Target, a cytochrome b5 heme-binding domain-containing protein from Mycena (possibly one domain of it): MPTAGEKKYPLILPPPQQGINADLDARLSTLPVIRLGELTASDDEDLSHRTLVGLKGYVFDLTTMHKSFESDKPFRNYASKDISYALTKYSTLPEDVNVSGYNDLSPTELETLDNWVSVFLLRFAVVGTLAHTT

Starting nanobody: QVQLVESGGGSVQPGESLRLSCQASGRALSIFITAWYRQAPGKQRELVARIYRDGSTKYGDSAWGRFTISRDNTRNTVYLQMTSLNVEDTAVYYCNGNLLNPRGIFKFSEYWGRGTQVTVSS

Backbone model:
């Protein structure tokens, strides 16, 4: 029988870090292109020791958040996944990660996704771009 | 404090319909992912239906085609319309709400109601 009531799982993002993605537009072509499957098992030596997360074609380094991805936390489903669709839906459910449907989002849904991207760009380094998934 | 209160359960005969209600207090359901789960004696809890903030829906295998989830934001209530009920639908039905903070801080909150019994018997 489930317990009625409330459970809270606070996840404190690091504060904004000035310059963490300085000159990103100019650097994008020099960053690794990462396939979705490589988020969990990258061949790149520098990336193989990091916790990577895909968001709107960027790959972010969330290694500092690794304790938040422990198996008993709802955020565990985000680790090493493309979370674009999940964040657009405000979801931590496992069926909502690695979903390519964000390419078909309405303008309102795209605005939500872009707001999340803005939050990440201030707090996590972009270390690559996601390969096309067609 | 957020509370979820289920109602509308009861005993019915096979083939009949019921509508369950989940009314929230404390916060608007429009900012939640709201779902119905059920648990029959001796079985694991399973998803029946889910409604996302944007109104899109997902159904569990047992409910597909027979049940409809909907949300009324003015009454702060989520409904489960169940039709063509059969004995295998006998269970306690639970309302669940999930909130990921929409302002960019990852704070997850989960809420469960106490459940409402649905019994289908001839």
């Amino acid at each position: 029988m489930p317990t009625a009531g409330e459970k809270k799982y606070p996840l404190i993002l690091p504060p904004p870090q000035q310059g963490i993605n300085a000159d990103l537009d100019a650097r994008l072509s020099t960053l690794p292109v990462i396939r979705l499957g490589e988020l969990t098992a990258s061949d790149d030596e520098d990336l193989s020791h990091r916790t990577l997360v895909g968001l709107k074609g960027y790959v972010f380094d969330l290694t500092t958040m690794h304790k938040s991805f422990e198996s008993d936390k709802p955020f565990r489903n985000y680790a090493s996944k493309d979370i674009s669709y999940a964040l657009t839906k405000y979801s931590t459910l496992p069926e909502d990660v690695n979903v390519s449907g964000y390419n078909d989002l309405s303008p309102t849904e795209l605005e939500t996704l872009d707001n999340w991207v803005s939050v990440f760009l201030l707090r996590f380094a972009v270390v690559g771009t996601l390969a096309h998934t067609t | 404090q957020v509370q979820l209160v289920e109602s509308g359960g009861g005993s019915v005969q096979p083939g009949e319909s019921l509508r369950l209600s989940c009314q929230a207090s404390g916060r608007a359901l429009s900012i939640f992912i709201t779902a119905w789960y059920r648990q029959a004696p001796g079985k694991q809890r399973e998803l029946v239906a889910r409604i996302y903030r944007d109104g899109s829906t997902k159904y569990g295998d047992s409910a597909w085609g027979r049940f409809t989830i909907s949300r009324d934001n003015t009454r702060n209530t989520v409904y489960l319309q169940m039709t063509s009920l059969n004995v295998e639908d006998t269970a306690v039905y639970y309302c669940n709400g999930n909130l990921l903070n929409p302002r960019g801080i990852f704070k997850f909150s989960e809420y469960w109601g106490r459940g409402t019994q649905v019994t289908v018997s001839s």

The site spans helices and loops of the target. The nanobody's CDR3 runs along the target's N-terminal stretch and meets a hydrophobic patch around Phe75 and Trp116, while CDR2 faces Lys89, Tyr90 and their acidic neighbours. Numbering is sequential along each chain and follows no antibody scheme. Every structure here, and every gain, loss or tie, is computed rather than measured.

## Position 102

What does P102W do, given that this CDR3 proline rests on target Tyr90? The modelled interaction gets stronger, and the candidate becomes the current lead. Tryptophan lies against target Trp116 and Val119 instead, its broad ring probably covering nonpolar surface that proline cannot reach.

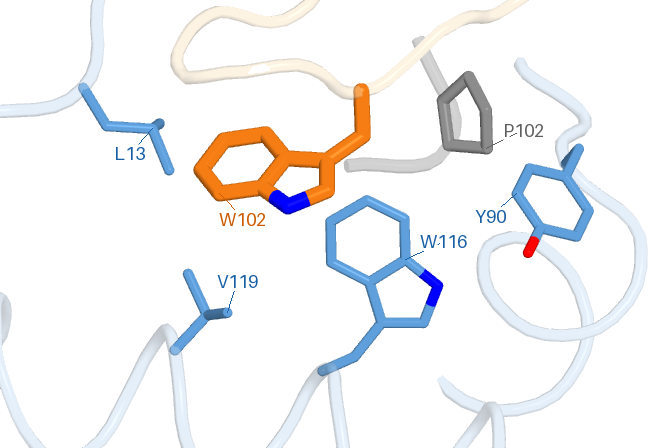
P102W near target Tyr90, Trp116 and Val119, with the old side chain gray, the new one orange and target residues blue. The close-ups each come from a single predicted structure, whose polar contacts are dashed; the description keeps to bonds found in a majority of the models.

## Position 107

CDR3's Lys107 only grazes target Tyr9 and Pro10, so how does K107F fare? Computed binding holds steady, and the substitution is not kept. The ring settles on target Pro10, apparently adding little.

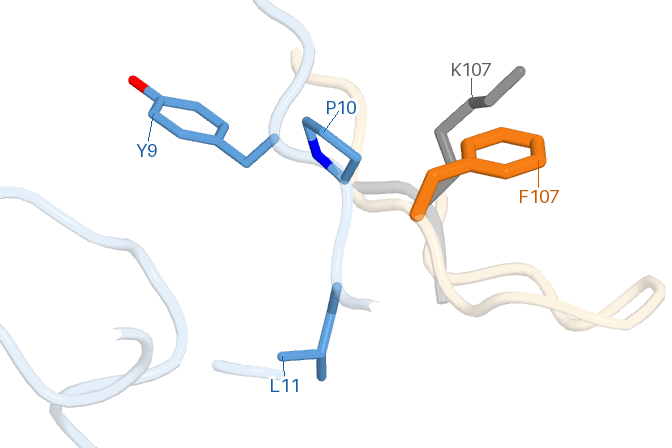
K107F beside target Tyr9, Pro10 and Leu11.

## Positions 33, 110 and 111

What follows from I33Q+E110W+Y111T, where Ile33 touches target Ser91, Glu110 forms a backbone hydrogen bond with target Lys7, and Tyr111 leans on target Glu6? The modelled interaction gets much weaker. No reliable pose emerges, and the loss cannot be assigned to one substitution.

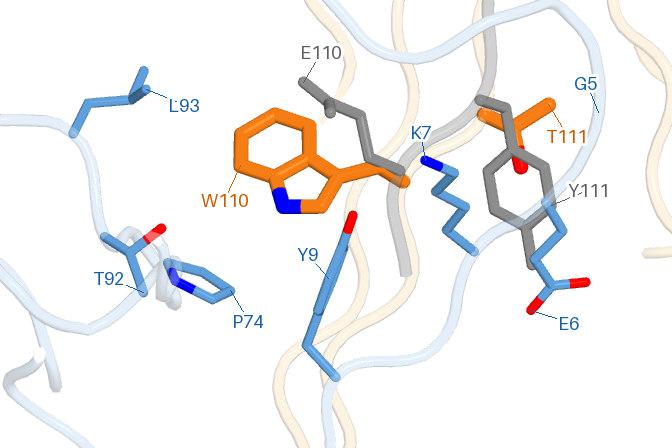
E110W and Y111T with target Glu6, Lys7 and Tyr9.

## Position 106

CDR3's Phe106 sits against target Leu11, Phe75 and Trp116, with a backbone hydrogen bond to Leu11. What happens with F106L? Computed binding goes up, making this the current lead. Leucine keeps those contacts, and the binder's Trp102 now reaches target Arg123. The smaller side chain may let the loop settle more snugly.

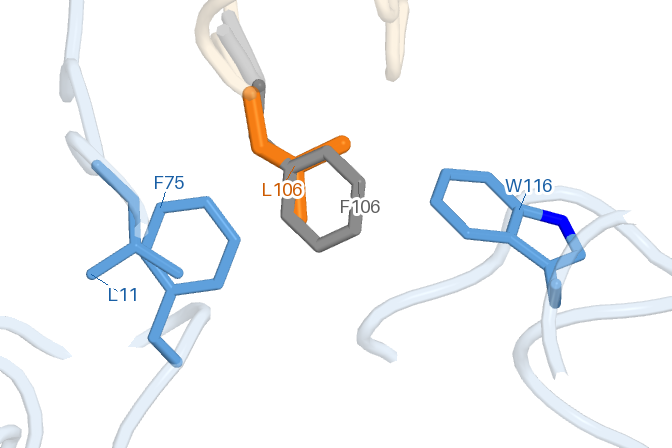
F106L among target Leu11, Phe75 and Trp116.

## Position 108

How does F108E affect a CDR3 ring nestled among target Tyr9, Pro74, Phe75 and Thr92? Computed binding drops sharply. Glutamate keeps the same neighbours and even hydrogen-bonds to Thr92, but burying a charge in largely nonpolar surroundings probably costs far more than that bond returns.

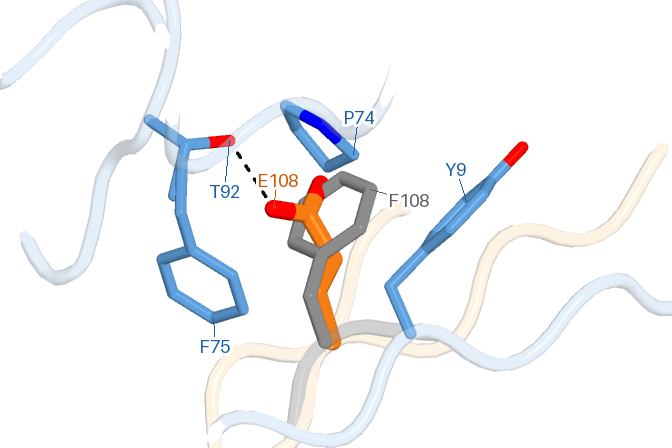
F108E among target Tyr9, Pro74, Phe75 and Thr92.

## Position 33

What about I33L, at CDR1's contact with target Ser91? The modelled interaction is essentially unchanged, so isoleucine stays. Leucine touches target Leu93 as well as Ser91, yet these similar side chains seem to serve equally well.

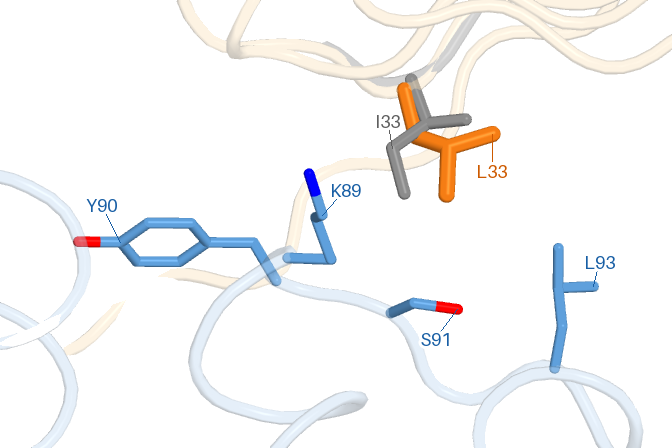
I33L near target Ser91 and Leu93.

## Position 100

CDR3's Leu100 lies against target Phe75, Tyr90 and Thr92. What does L100A bring? The modelled interaction weakens greatly, and the binder's placement becomes uncertain. Alanine's methyl group probably leaves a gap where leucine bridges the target's aromatic rings.

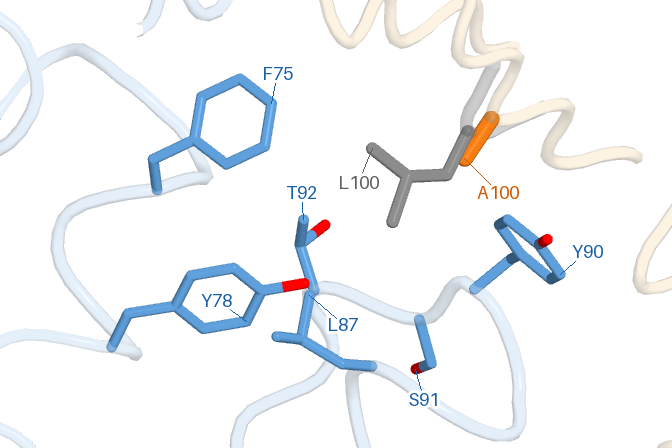
L100A with target Phe75, Tyr90 and Thr92.

## Position 108 again

How does F108Y compare, in the same niche formed by target Tyr9, Pro74, Phe75 and Thr92? Computed binding stays level, and the current lead keeps phenylalanine. Tyrosine makes the same contacts, including the backbone hydrogen bond to Tyr9, suggesting that the ring matters and the hydroxyl is merely tolerated.

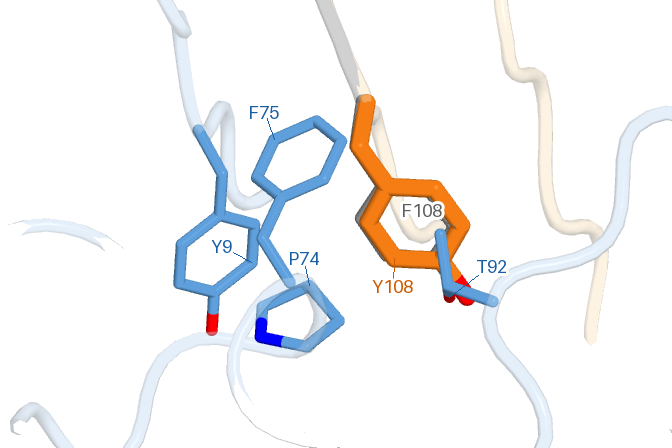
F108Y among target Tyr9, Pro74, Phe75 and Thr92.

## Position 111

CDR3's Tyr111 rests on target Glu6 and hydrogen-bonds to it. What comes of Y111R? Computed binding goes down. Arginine forms a salt bridge with Glu6, but the binder's Arg114 loses touch with target Ala4. The charge pair may be worth less here than the ring it replaces.

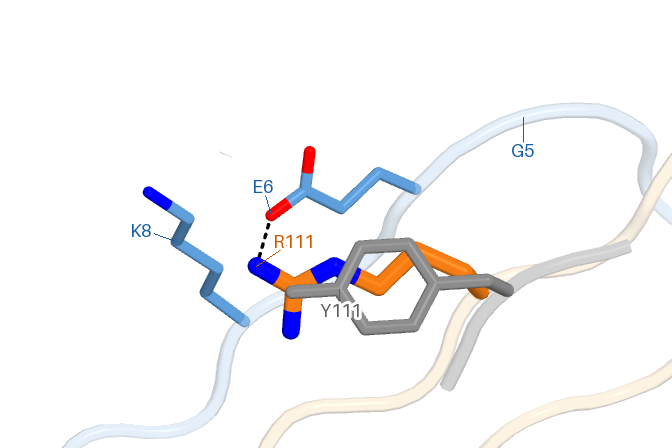
Y111R beside target Gly5, Glu6 and Lys8.

## Position 53

What does R53T do to CDR2, where arginine lies on target Tyr90? The modelled interaction gets far weaker. Threonine loses Tyr90 and only brushes target Lys89, probably because it is too short to cover the ring.

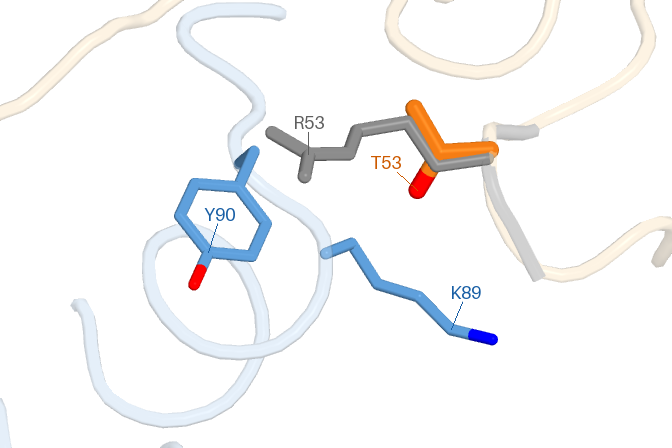
R53T near target Lys89 and Tyr90.

## Position 106 again

With Leu106 touching target Leu11, Phe75 and Trp116, how does L106V fare? Computed binding falls. Valine picks up target Leu13 but loses Trp116, and the binder's Trp102 leaves target Arg123. Leucine seems the best fit between bulky phenylalanine and short valine.

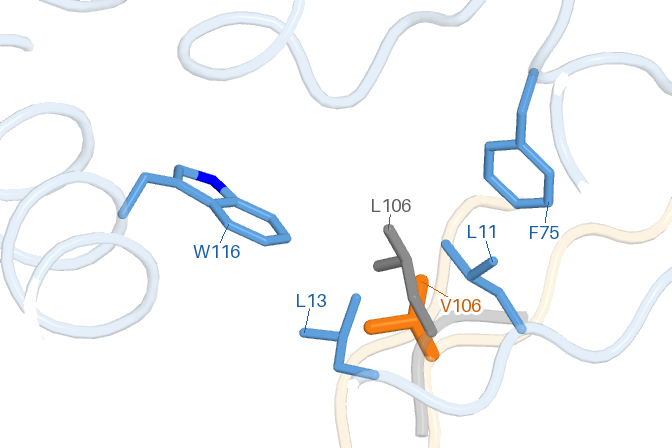
L106V with target Leu11, Leu13, Phe75 and Trp116.

## Position 53 again

And R53I, replacing the same arginine on target Tyr90? The modelled interaction gets weaker, though less so than with threonine. Isoleucine keeps the Tyr90 contact, which may limit the loss. The contacts alone do not explain arginine's advantage.

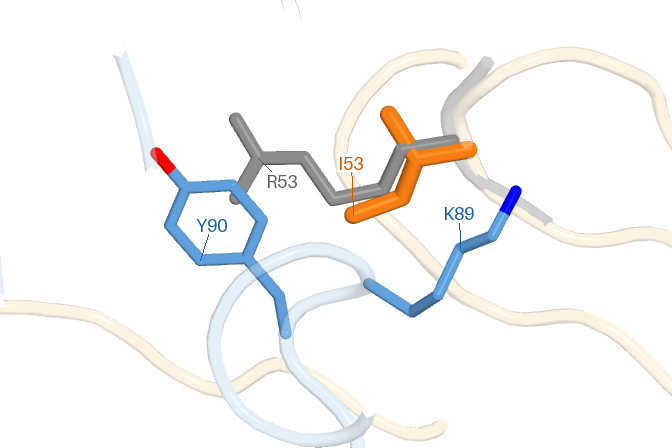
R53I near target Lys89 and Tyr90.

## Positions 100, 106 and 107

What does L100T+L106P+K107E do, when both leucines touch the target's Phe75 patch and Lys107 sits near the like charge of target Lys8? Computed binding goes down steeply. Glu107 meets Lys8 and Thr100 hydrogen-bonds to the backbone of target Tyr90, but Thr100 and Pro106 both lose Phe75, and Pro106 loses Trp116. Lost hydrophobic packing is a plausible cause, though no substitution is isolated.

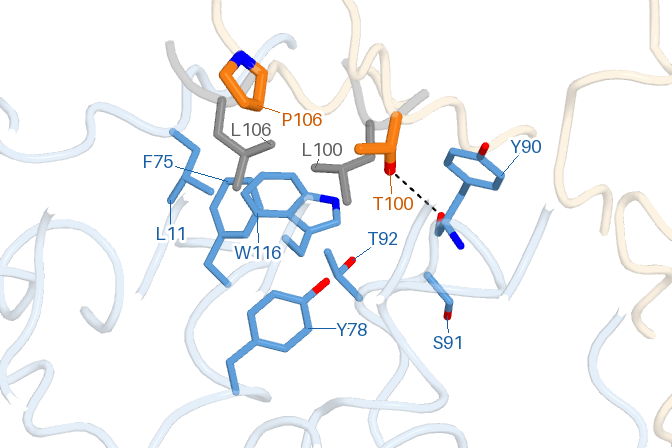
L100T and L106P with target Leu11, Phe75, Tyr90 and Trp116.

## Positions 56, 100 and 106

How about S56V+L100Y+L106V, altering a serine that skims target Lys89 and the same leucines on target Phe75? The modelled interaction is far weaker, with no dependable pose. L106V is already unfavorable alone, and tyrosine may crowd position 100, but their shares of this loss are unknown.

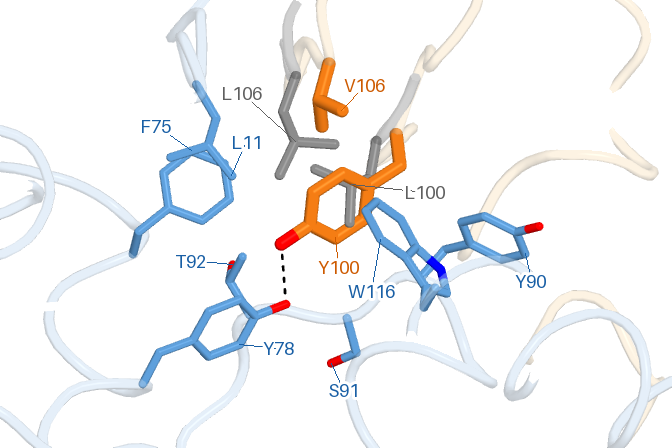
L100Y and L106V with target Leu11, Phe75, Tyr90 and Trp116.

## Position 54

CDR2's Asp54 forms a salt bridge with target Lys89 while sitting near the like-charged target Glu109. What results from D54I? Computed binding suffers a large drop. Isoleucine touches Glu109 and loses Lys89, suggesting that the salt bridge outweighs any repulsion.

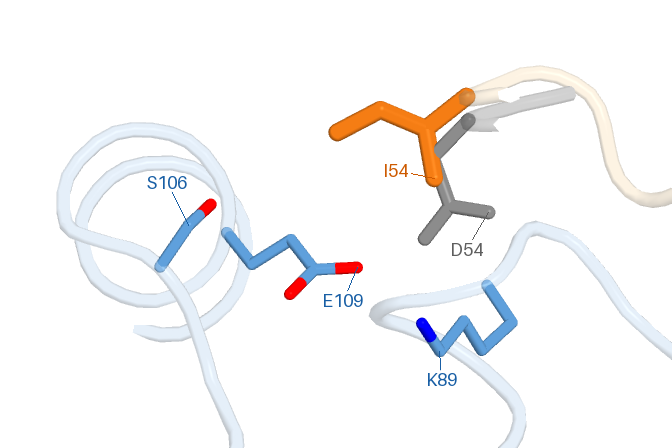
D54I with target Lys89 and Glu109.

## Positions 101, 105 and 110

What does N101Y+I105L+E110S do to CDR3, where Asn101 has no steady partner, Ile105 touches target Ile12, and Glu110 has its backbone hydrogen bond to target Lys7? The modelled interaction gets stronger, and this candidate becomes the current lead.

The pose shifts: Tyr101 meets target Pro10, Leu105 moves to target Met65, and Ser110 has no steady contact. The binder's Leu100 gains target Trp116 and its Trp102 gains target Phe120 and Phe124, while its Leu106 leaves target Leu11, hydrogen bond included. Broader hydrophobic packing probably repays the lost backbone pairing, but no single substitution can be credited.

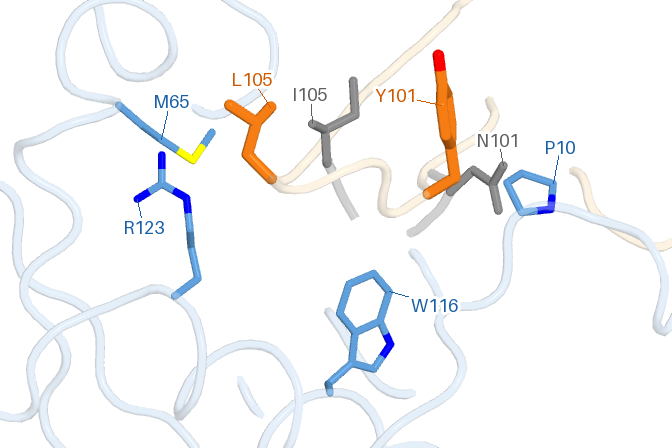
N101Y and I105L, with the old binder laid onto the new pose, near target Pro10, Met65, Trp116 and Arg123.

## What the target favors

The best design overall carries N101Y+P102W+I105L+F106L+E110S. Its interface is confidently predicted, and its computed binding is far above that of the start.

Final nanobody: QVQLVESGGGSVQPGESLRLSCQASGRALSIFITAWYRQAPGKQRELVARIYRDGSTKYGDSAWGRFTISRDNTRNTVYLQMTSLNVEDTAVYYCNGNLLYWRGLLKFSSYWGRGTQVTVSS

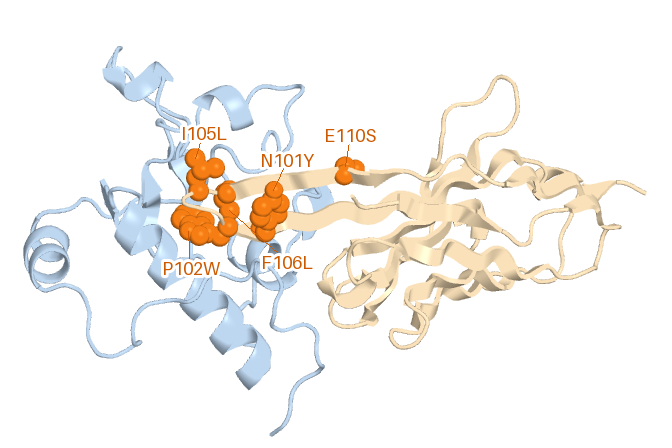
The final complex, with the target pale blue, the binder pale orange and side chains that differ from the start as orange spheres.

The predictions favor a hydrophobic CDR3 fitted to the target's aromatic patch. That means tryptophan at binder position 102, against the target's Trp116 helix, leucines at 100 and 106, and phenylalanine or tyrosine at 108, all of the latter touching target Phe75. Tyr101 and Leu105 extend this surface, though they are supported only as a set with Ser110. In CDR2, the predictions favor Arg53 on target Tyr90 and Asp54 paired with target Lys89. The binder's Arg50 and Tyr52 keep their links to target Glu95 and Asp96 but remain untested, while positions 33 and 107 show some tolerance.

The predictions disfavor shrinking either core leucine, burying a charge at 108, shortening Arg53 or removing the acid at 54. A new hydrogen bond or salt bridge does not appear to repay the loss of a well-placed ring, as at 108 and 111.